At the heart of this binding site is an arginine on a helix, a long, positively charged side chain beside a greasy patch. A binder must satisfy its charge while also covering the nonpolar surface around it. The target is the toxin RelE, and the binder is a nanobody that meets it with all three of its variable loops, CDR1, CDR2 and CDR3.

Target, RelE: MSDAPTDSPAPYRVEVASPARRDLQRLPSRIVHAVIEFISGPLAGNPHRLSKPLRNDLAGLHSARRGDYRVLLRIDDPNHTIVVVRIDHRAHAYRT

Starting nanobody: QVQLQESGGGLVQAGGSLRLSCTVSGRISDDSTFGWFRQAAGKGREFVAAMAWGLNYTYHTDSVKGRFTISKDSAKNTMYLQMNSLKPEDTAVYYCAHSDSLIRYSSESSYKNWGQGTQVTVSS

Predicted starting complex, target first:
Amino acid sequence: MSDAPTDSPAPYRVEVASPARRDLQRLPSRIVHAVIEFISGPLAGNPHRLSKPLRNDLAGLHSARRGDYRVLLRIDDPNHTIVVVRIDHRAHAYRT
Amino acid sequence: QVQLQESGGGLVQAGGSLRLSCTVSGRISDDSTFGWFRQAAGKGREFVAAMAWGLNYTYHTDSVKGRFTISKDSAKNTMYLQMNSLKPEDTAVYYCAHSDSLIRYSSESSYKNWGQGTQVTVSS
Repeated sequence: MSDAPTDSPAPYRVEVASPARRDLQRLPSRIVHAVIEFISGPLAGNPHRLSKPLRNDLAGLHSARRGDYRVLLRIDDPNHTIVVVRIDHRAHAYRT
Repeated sequence: QVQLQESGGGLVQAGGSLRLSCTVSGRISDDSTFGWFRQAAGKGREFVAAMAWGLNYTYHTDSVKGRFTISKDSAKNTMYLQMNSLKPEDTAVYYCAHSDSLIRYSSESSYKNWGQGTQVTVSS
């Protein structure tokens, strides 16, 4: 394990909404570990750089990729918080 | 403010078992992360295990995997570390730690609240 640089901005606080909690329950343990490392580490450190805003029906959400899984989140800059709302497999997300 | 109190440490022979408890005073957020760290004499503090409280997700460092199990009792606001098949190299002060957010569970600096520690000594 390694420490983040001491002069980095504070990471965003991470909340996981109920739908994303359910999504995690359906994933294999190894994948859950990798997703949690991604959302609590790099993504929380710079959510605007590591995600892309969505449009239309999903306006207000952002999407970040972790391998074959996507993380859908809201970025609440005033409260320095990200809210993870879905975690889904890339092919599954296209099927709606 | 969350306060943490470890208990259950002591002296045990190699091969034995101990269960550590971390009792939490105050509200535990569903987004909380709890960790166990340990520090052997003259060494740095190292990560042992963690739990994402609201997700019931747990992780254990490789050196304790299969021997140690982190668990919780939500009704008692208590996290546990069951330590089986103890070895002399497990001798350390064990600390529980907490953040009110999902954090990188092995990152010591990400935990905001720490207990005072409980000594575990494993004799050969």

Numbers run straight along each chain as shown, not by an antibody scheme. The complexes are modelled and the outcomes computed from them; nothing here has been measured.

The arginine is the target's R21. In the starting model, the binder's D31 forms a salt bridge with it, while L55 covers R21 and L24. Further along the helices, Y57, Y59 and Y105 gather around the target's H33, and L102 reaches V14, I36 and I39. R104 pairs with E37. Each round below tries its swaps on the baseline, the best design so far.

## Round 1: positions 30, 101 and 104

The binder is altered by D to E at position 30 in CDR1, and S to N at position 101 and R to Y at position 104 in CDR3. Its predicted grip on the target is thereby tightened, and all three swaps join the baseline. D30 offers R21 only a backbone hydrogen bond; E30 forms a salt bridge with it. N101 keeps its predecessor's contacts with R13 and the V14 backbone. Y104 gives up the salt bridge with E37 but still covers E37, S40 and G41. The opposite charges of E30 and R21 may help, though the swaps are not separated.

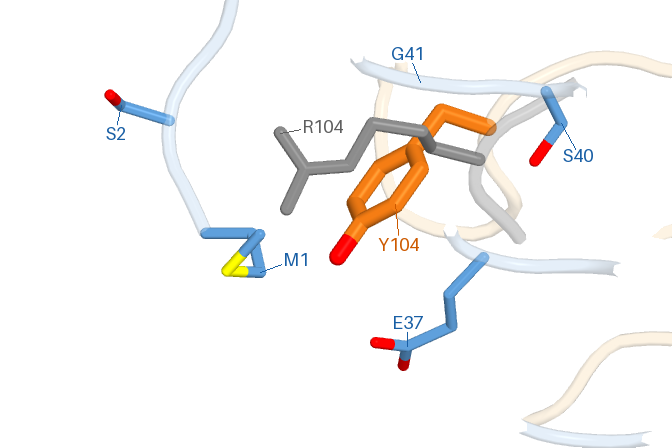
R to Y at position 104, with the old side chain in gray, the new one in orange and target residues M1, S2, E37, S40 and G41 in blue. In every panel, a dashed line is a polar contact in that particular model; the text counts only contacts that most of the models share.

## Round 2: positions 54, 55 and 102

If G to E at position 54 and L to I at position 55, both in CDR2, are combined with L to V at position 102 in CDR3, the binder is predicted to bind the target far worse. The baseline stands. Before the swaps, G54 makes a backbone hydrogen bond to R21, L55 covers R21, L24 and I36, and L102 pairs with V14 through backbone while covering V14, I39 and S40. Afterwards the model settles on no reliable arrangement. The smaller V102 may fill the greasy patch less well, but the trio hides which swap matters.

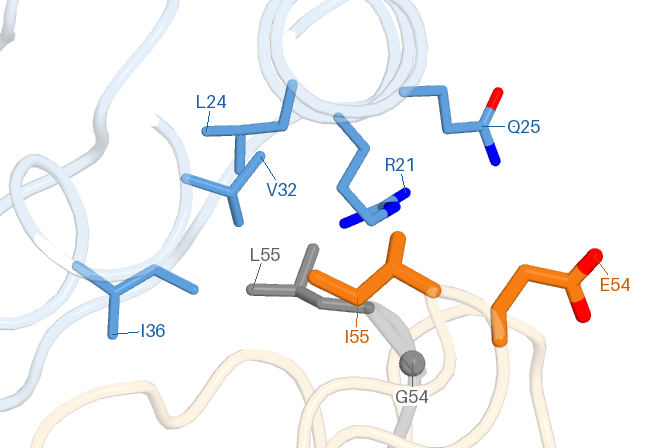
L to I at position 55 and G to E at position 54, beside target residues R21, L24, Q25, V32 and I36.

## Round 3: positions 100, 101 and 105

In simulations of the complex, the variant with D to Y at position 100, N to V at position 101 and Y to R at position 105, all in CDR3, is predicted to bind far less favorably than the baseline, which is kept. D100 has a salt bridge with R13, N101 hydrogen-bonds to the V14 backbone, and Y105 covers and hydrogen-bonds to E37. No dependable pose replaces these contacts. Losing the negative charge opposite R13 is a likely cost, but not one this round isolates.

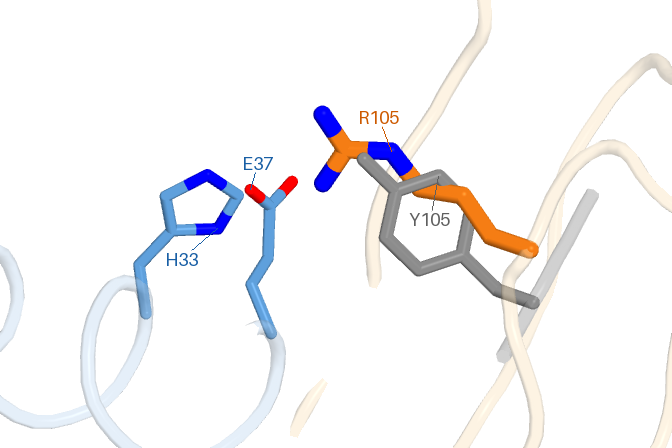
Y to R at position 105, laid onto the earlier design's pose, with target residues H33 and E37.

## Round 4: positions 31 and 107

The binder is altered by D to N at position 31 in CDR1 and S to K at position 107 in CDR3. Its grip on the target is thereby tightened, by prediction, and both swaps enter the baseline. D31 holds R21 by a salt bridge but also sits close to E15, another negative charge. N31 loses the salt bridge, yet still lies against E15 and hydrogen-bonds to the V16 backbone. Relief from the like charge probably outweighs the lost pairing. Position 107 has no steady target contact before or after.

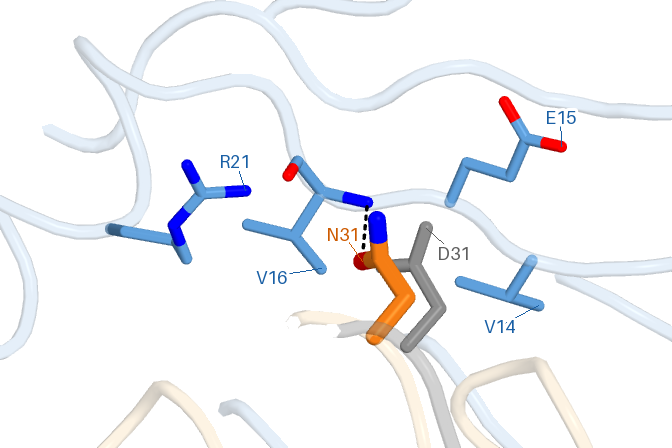
D to N at position 31, near target residues V14, E15, V16 and R21.

## Round 5: positions 31 and 105

If N to L at position 31 in CDR1 and Y to L at position 105 in CDR3 are made together, the binder is predicted to bind the target far worse. The baseline is unchanged. N31 hydrogen-bonds to the V16 backbone, and Y105 covers H33 and E37 while hydrogen-bonding to both. Leucine's side chain can make neither kind of hydrogen bond, a plausible reason for the failure to find a trustworthy pose. The two losses cannot be weighed separately.

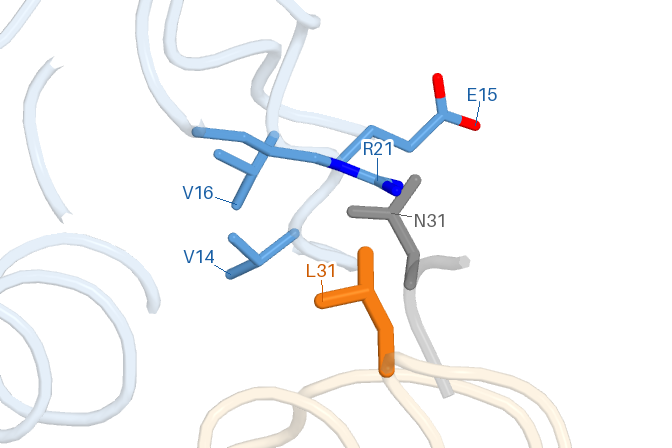
N to L at position 31, near target residues V14, E15, V16 and R21.

## Round 6: positions 106, 109 and 111

In simulations of the complex, the variant with S to L at position 106, S to E at position 109 and Y to F at position 111, all in CDR3, is expected to bind far less favorably than the baseline, which stays. None of these residues steadily touches the target before or after. Even so, the binder shifts, and Y105 loses its hydrogen bond to E37 and its coverage of that residue. The contacts do not explain why swaps outside the interface have so large an effect.

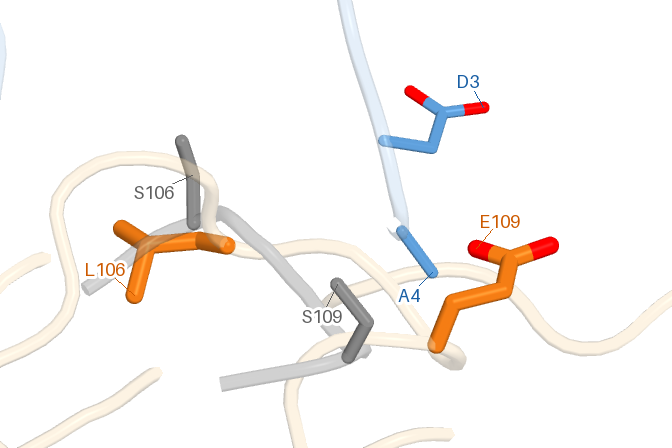
S to E at position 109 and S to L at position 106, with target residues D3 and A4.

## Round 7: positions 54, 100 and 102

The binder is altered by G to R at position 54 in CDR2, and D to F at position 100 and L to K at position 102 in CDR3. Its predicted grip on the target is thereby greatly loosened, and the baseline remains. G54 has only slight contact with R21, D100 forms a salt bridge with R13, and L102 covers V14, I36 and I39. No reliable pose emerges for the variant. A charged lysine suits that greasy pocket poorly, and phenylalanine cannot replace the acid's charge, so either could contribute.

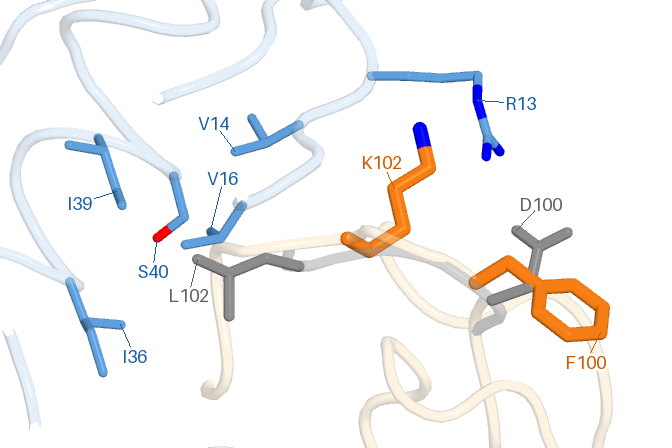
L to K at position 102 and D to F at position 100, laid onto the earlier design's pose, with target residues R13, V14, V16, I36, I39 and S40.

## Round 8: positions 54, 102 and 104

If G to L at position 54 in CDR2 is combined with L to F at position 102 and Y to F at position 104 in CDR3, the binder is predicted to bind the target far worse. The baseline holds. The complex shifts: F102 moves to V16, L24 and I36, and F104 leaves E37 and G41 for V14 and S40. L55 and I103 gain contacts, but N31 loses E15 and the V16 backbone, and D100 loses its salt bridge with R13. The new nonpolar contacts seem not to repay those polar losses.

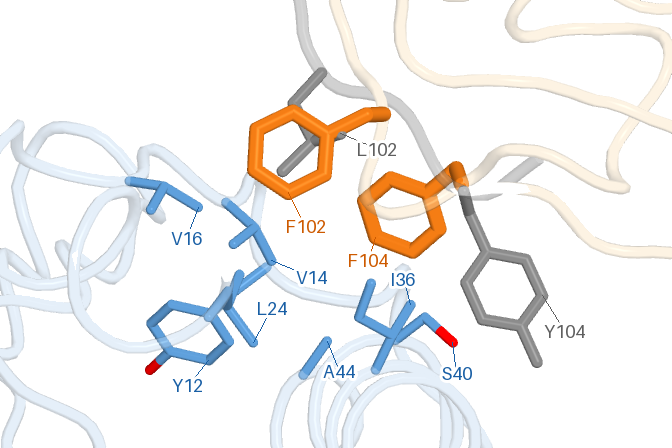
L to F at position 102 and Y to F at position 104, with the old binder laid onto the new pose and target residues Y12, V14, V16, L24, I36, S40 and A44.

## Round 9: positions 104 and 105

In simulations of the complex, the variant with Y to R at position 104 and Y to I at position 105, both in CDR3, is predicted to bind less favorably than the baseline, which is retained. R104 restores a salt bridge with E37 and still covers S40 and G41. I105, however, keeps only a faint contact with E37, where Y105 had covered and hydrogen-bonded to both H33 and E37. The loss of those aromatic and polar contacts probably outweighs the regained charge pair.

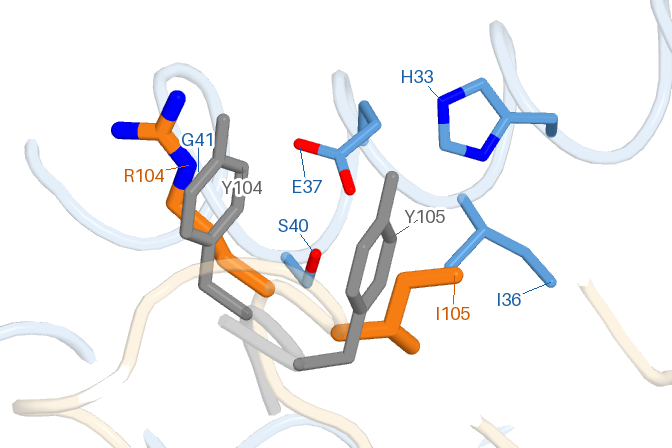
Y to R at position 104 and Y to I at position 105, near target residues H33, I36, E37, S40 and G41.

## Round 10: positions 31 and 57

The binder is altered by N to L at position 31 in CDR1 and Y to H at position 57 in CDR2. Its predicted grip on the target is thereby greatly loosened, so neither swap is kept. N31 hydrogen-bonds to the V16 backbone; Y57 covers V32, H33 and I36 and hydrogen-bonds to H33. The variant yields no dependable pose. L31 cannot make its predecessor's side-chain hydrogen bond, which may hurt, but H57 is not tested alone.

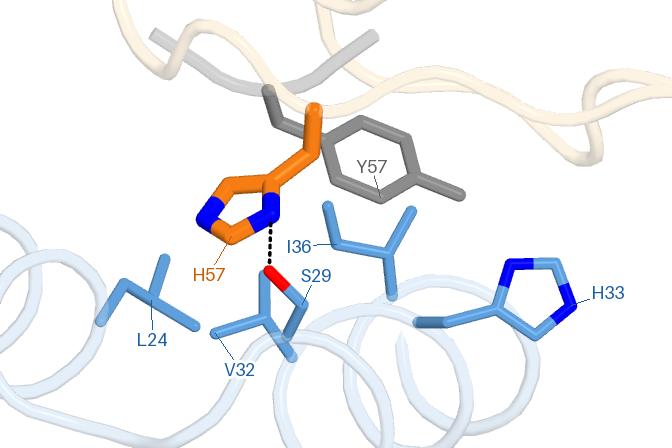
Y to H at position 57, near target residues L24, S29, V32, H33 and I36.

## Round 11: positions 57, 101 and 105

If Y to L at position 57 in CDR2 is joined by N to D at position 101 and Y to F at position 105 in CDR3, the binder is predicted to bind the target far worse. The baseline persists. Y57 and Y105 both cover and hydrogen-bond to H33, while N101 lies against R13. The model finds no reliable replacement for this arrangement. Both L57 and F105 lack the tyrosine hydroxyl, so weaker polar contact with H33 is a reasonable suspicion, not an isolated cause.

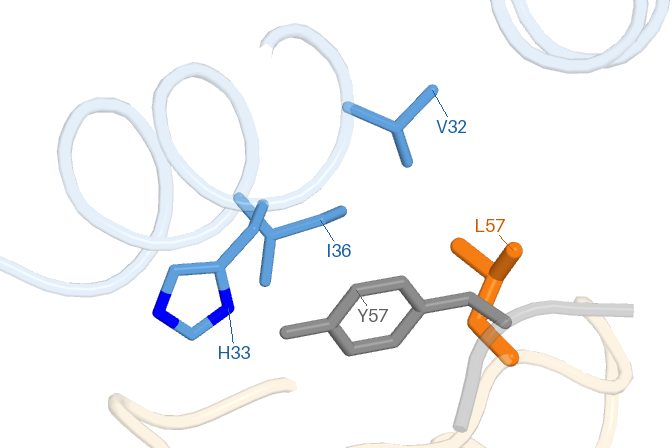
Y to L at position 57, near target residues V32, H33 and I36.

## Round 12: positions 55, 57 and 102

In simulations of the complex, the variant with L to I at position 55 and Y to H at position 57 in CDR2, plus L to F at position 102 in CDR3, is predicted to bind more favorably than the baseline. All three swaps are adopted. I55 covers Q25 as well as R21 and L24. H57 gives up I36 but gains hydrogen bonds to S29 and its backbone. F102 keeps the V14 backbone pairing and exchanges I39 for V16. Y105 loses E37, and N31 loses E15, so the gain is not free. Added polar contact at S29 may help, though the trio shares the credit.

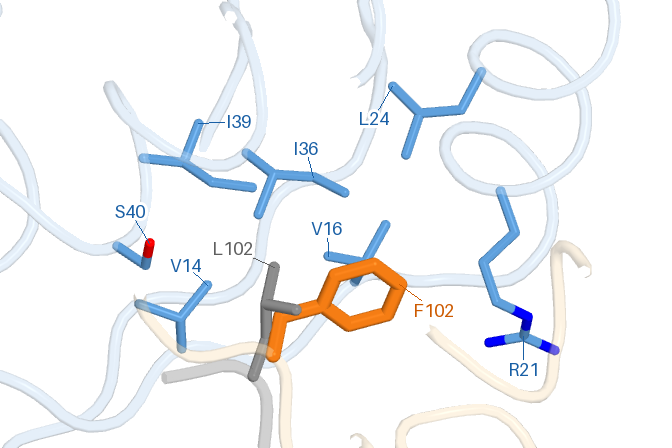
L to F at position 102, near target residues V14, V16, R21, L24, I36, I39 and S40.

## Round 13: positions 55, 102 and 104

The binder is altered by I to M at position 55 in CDR2, and F to A at position 102 and Y to F at position 104 in CDR3. Its predicted grip on the target is thereby greatly loosened, and the baseline survives. I55 covers R21, L24 and Q25; F102 covers V14, V16 and I36; Y104 covers E37, S40 and G41. No trustworthy pose follows. Alanine is far too small to fill phenylalanine's space, a likely contributor among the three.

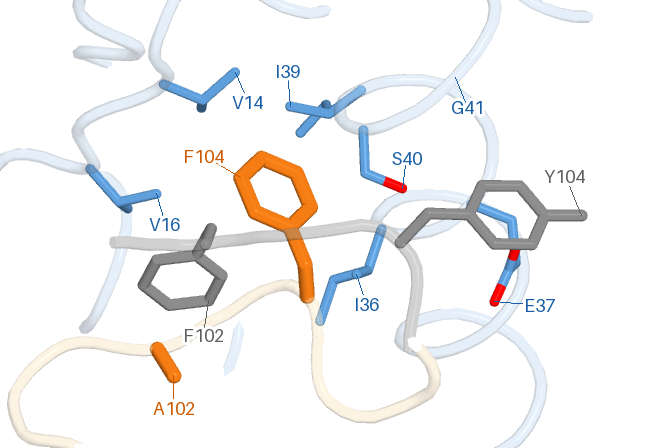
Y to F at position 104 and F to A at position 102, near target residues V14, V16, I36, E37, I39, S40 and G41.

## Round 14: positions 31, 59 and 102

If N to E at position 31 in CDR1, Y to P at position 59 in CDR2 and F to Y at position 102 in CDR3 are made together, the binder is predicted to bind the target far worse. The baseline stays in place. N31 hydrogen-bonds to the V16 backbone, Y59 covers H33, and F102 lies in the greasy patch. The variant has no settled pose. E31 returns a negative charge to the neighborhood of E15, a plausible penalty, but the other swaps could matter as much.

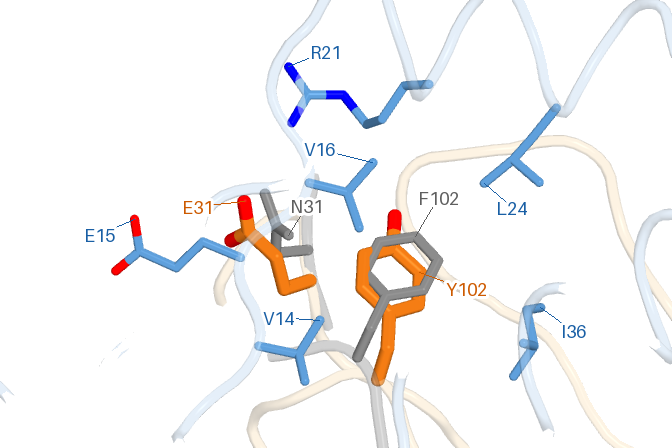
F to Y at position 102 and N to E at position 31, near target residues V14, E15, V16, R21, L24 and I36.

## Round 15: positions 102 and 103

In simulations of the complex, the variant with F to M at position 102 and I to L at position 103, both in CDR3, is expected to bind far less favorably than the baseline, which is unchanged. M102 keeps only V16, losing V14 and I36. L103 reaches V14, I36, I39 and S40, where I103 had only slight contacts. Yet N31 loses the V16 backbone and D100 loses R13 altogether. The extra nonpolar contact at L103 seems too little to offset those polar losses.

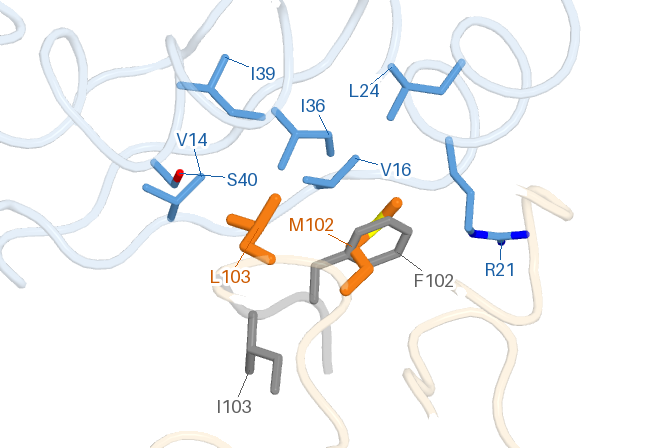
F to M at position 102 and I to L at position 103, with the old binder laid onto the new pose and target residues V14, V16, R21, L24, I36, I39 and S40.

## Round 16: positions 30, 101 and 102

The binder is altered by E to Q at position 30 in CDR1, and N to I at position 101 and F to I at position 102 in CDR3. Its predicted grip on the target is thereby loosened, and the swaps are dropped. Q30 still covers R21, and I101 still covers R13. I102 keeps the V14 backbone pairing but loses V16 and I36. Its smaller, nonaromatic side chain may explain part of the decline, as may Q30's missing charge.

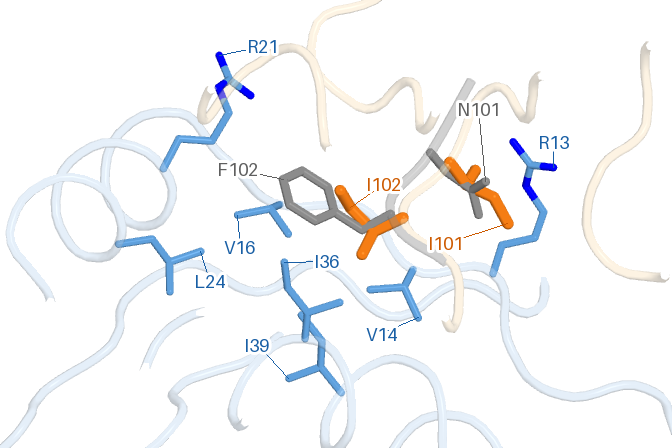
F to I at position 102 and N to I at position 101, near target residues R13, V14, V16, R21, L24, I36 and I39.

## Round 17: positions 57 and 105

If H to Y at position 57 in CDR2 and Y to I at position 105 in CDR3 are made together, the binder is predicted to bind the target far worse. The baseline remains. Y57 recovers I36 and a hydrogen bond to H33, but loses both hydrogen bonds at S29. I105 still covers H33 but no longer I36. Loss of the aromatic ring at 105 may weigh heavily, though the pair leaves the balance uncertain.

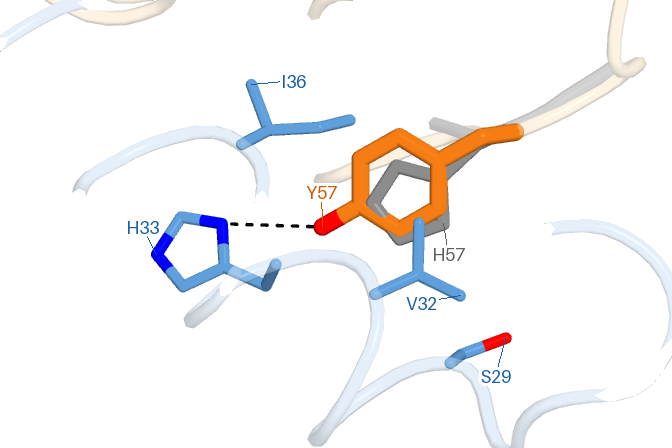
H to Y at position 57, near target residues S29, V32, H33 and I36.

## Round 18: positions 31, 54 and 105

In simulations of the complex, the variant with N to H at position 31 in CDR1, G to L at position 54 in CDR2 and Y to R at position 105 in CDR3 is predicted to bind far less favorably than the baseline, which is kept. N31 hydrogen-bonds to the V16 backbone, G54 touches Q25 only lightly, and Y105 covers H33 and I36. No reliable pose appears. A charged arginine is a poor match for I36, one possible reason among three swaps.

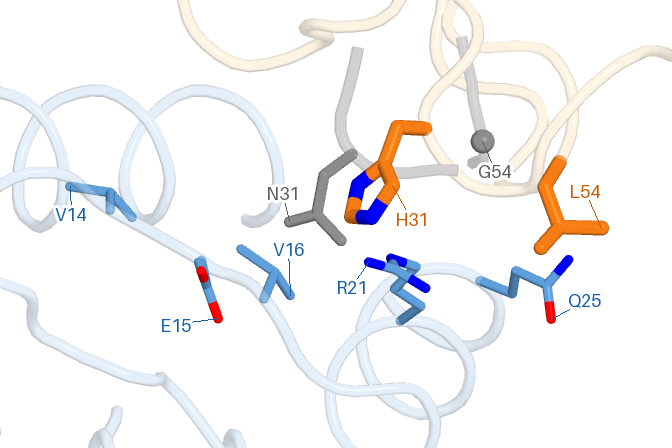
N to H at position 31 and G to L at position 54, near target residues V14, E15, V16, R21 and Q25.

## What this target wants from a binder

The best design is the baseline set in round 12, predicted to bind far better than the starting nanobody.

Final nanobody: QVQLQESGGGLVQAGGSLRLSCTVSGRISENSTFGWFRQAAGKGREFVAAMAWGINHTYHTDSVKGRFTISKDSAKNTMYLQMNSLKPEDTAVYYCAHSDNFIYYSKESSYKNWGQGTQVTVSS

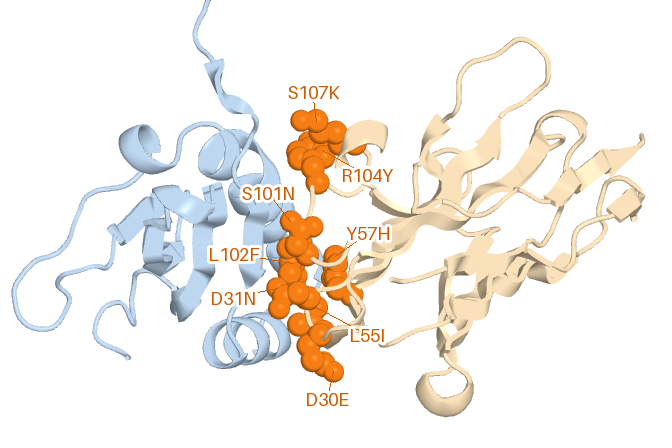
The whole final complex, with the target in pale blue, the binder in pale orange and the side chains that differ from the start as orange spheres.

The predictions favor a binder that matches charge at the edges of the site and fills its nonpolar middle. Near R21, E30 is the favored acid, although its final contact is packing rather than a salt bridge. At position 31, a neutral asparagine that reaches the V16 backbone looks better than an acid near E15; leucine, glutamate and histidine all appear in losing combinations.

In CDR3, D100 answers R13, and both aromatic replacements there belong to failed groups. N101 also lies against R13. Position 102 favors a large nonpolar side chain facing V14, V16 and I36. Phenylalanine serves in the best design, but it also appears in a losing trio, so it depends on its surroundings. Y104 covers E37, S40 and G41, and Y105 covers H33 and I36. Every replacement tried at 105 sits in a losing variant, making that tyrosine prudent to keep.

In CDR2, I55 covers R21, L24 and Q25, H57 hydrogen-bonds to S29, and Y59 covers H33. Isoleucine at 55 and histidine at 57 each fail in one combination and succeed in another, so neither is a universal remedy. Larger side chains at G54 are best avoided, as are casual changes at 106, 109 and 111, despite their lack of direct contact. Since swaps were always grouped, these are preferences to test one at a time, not settled rules.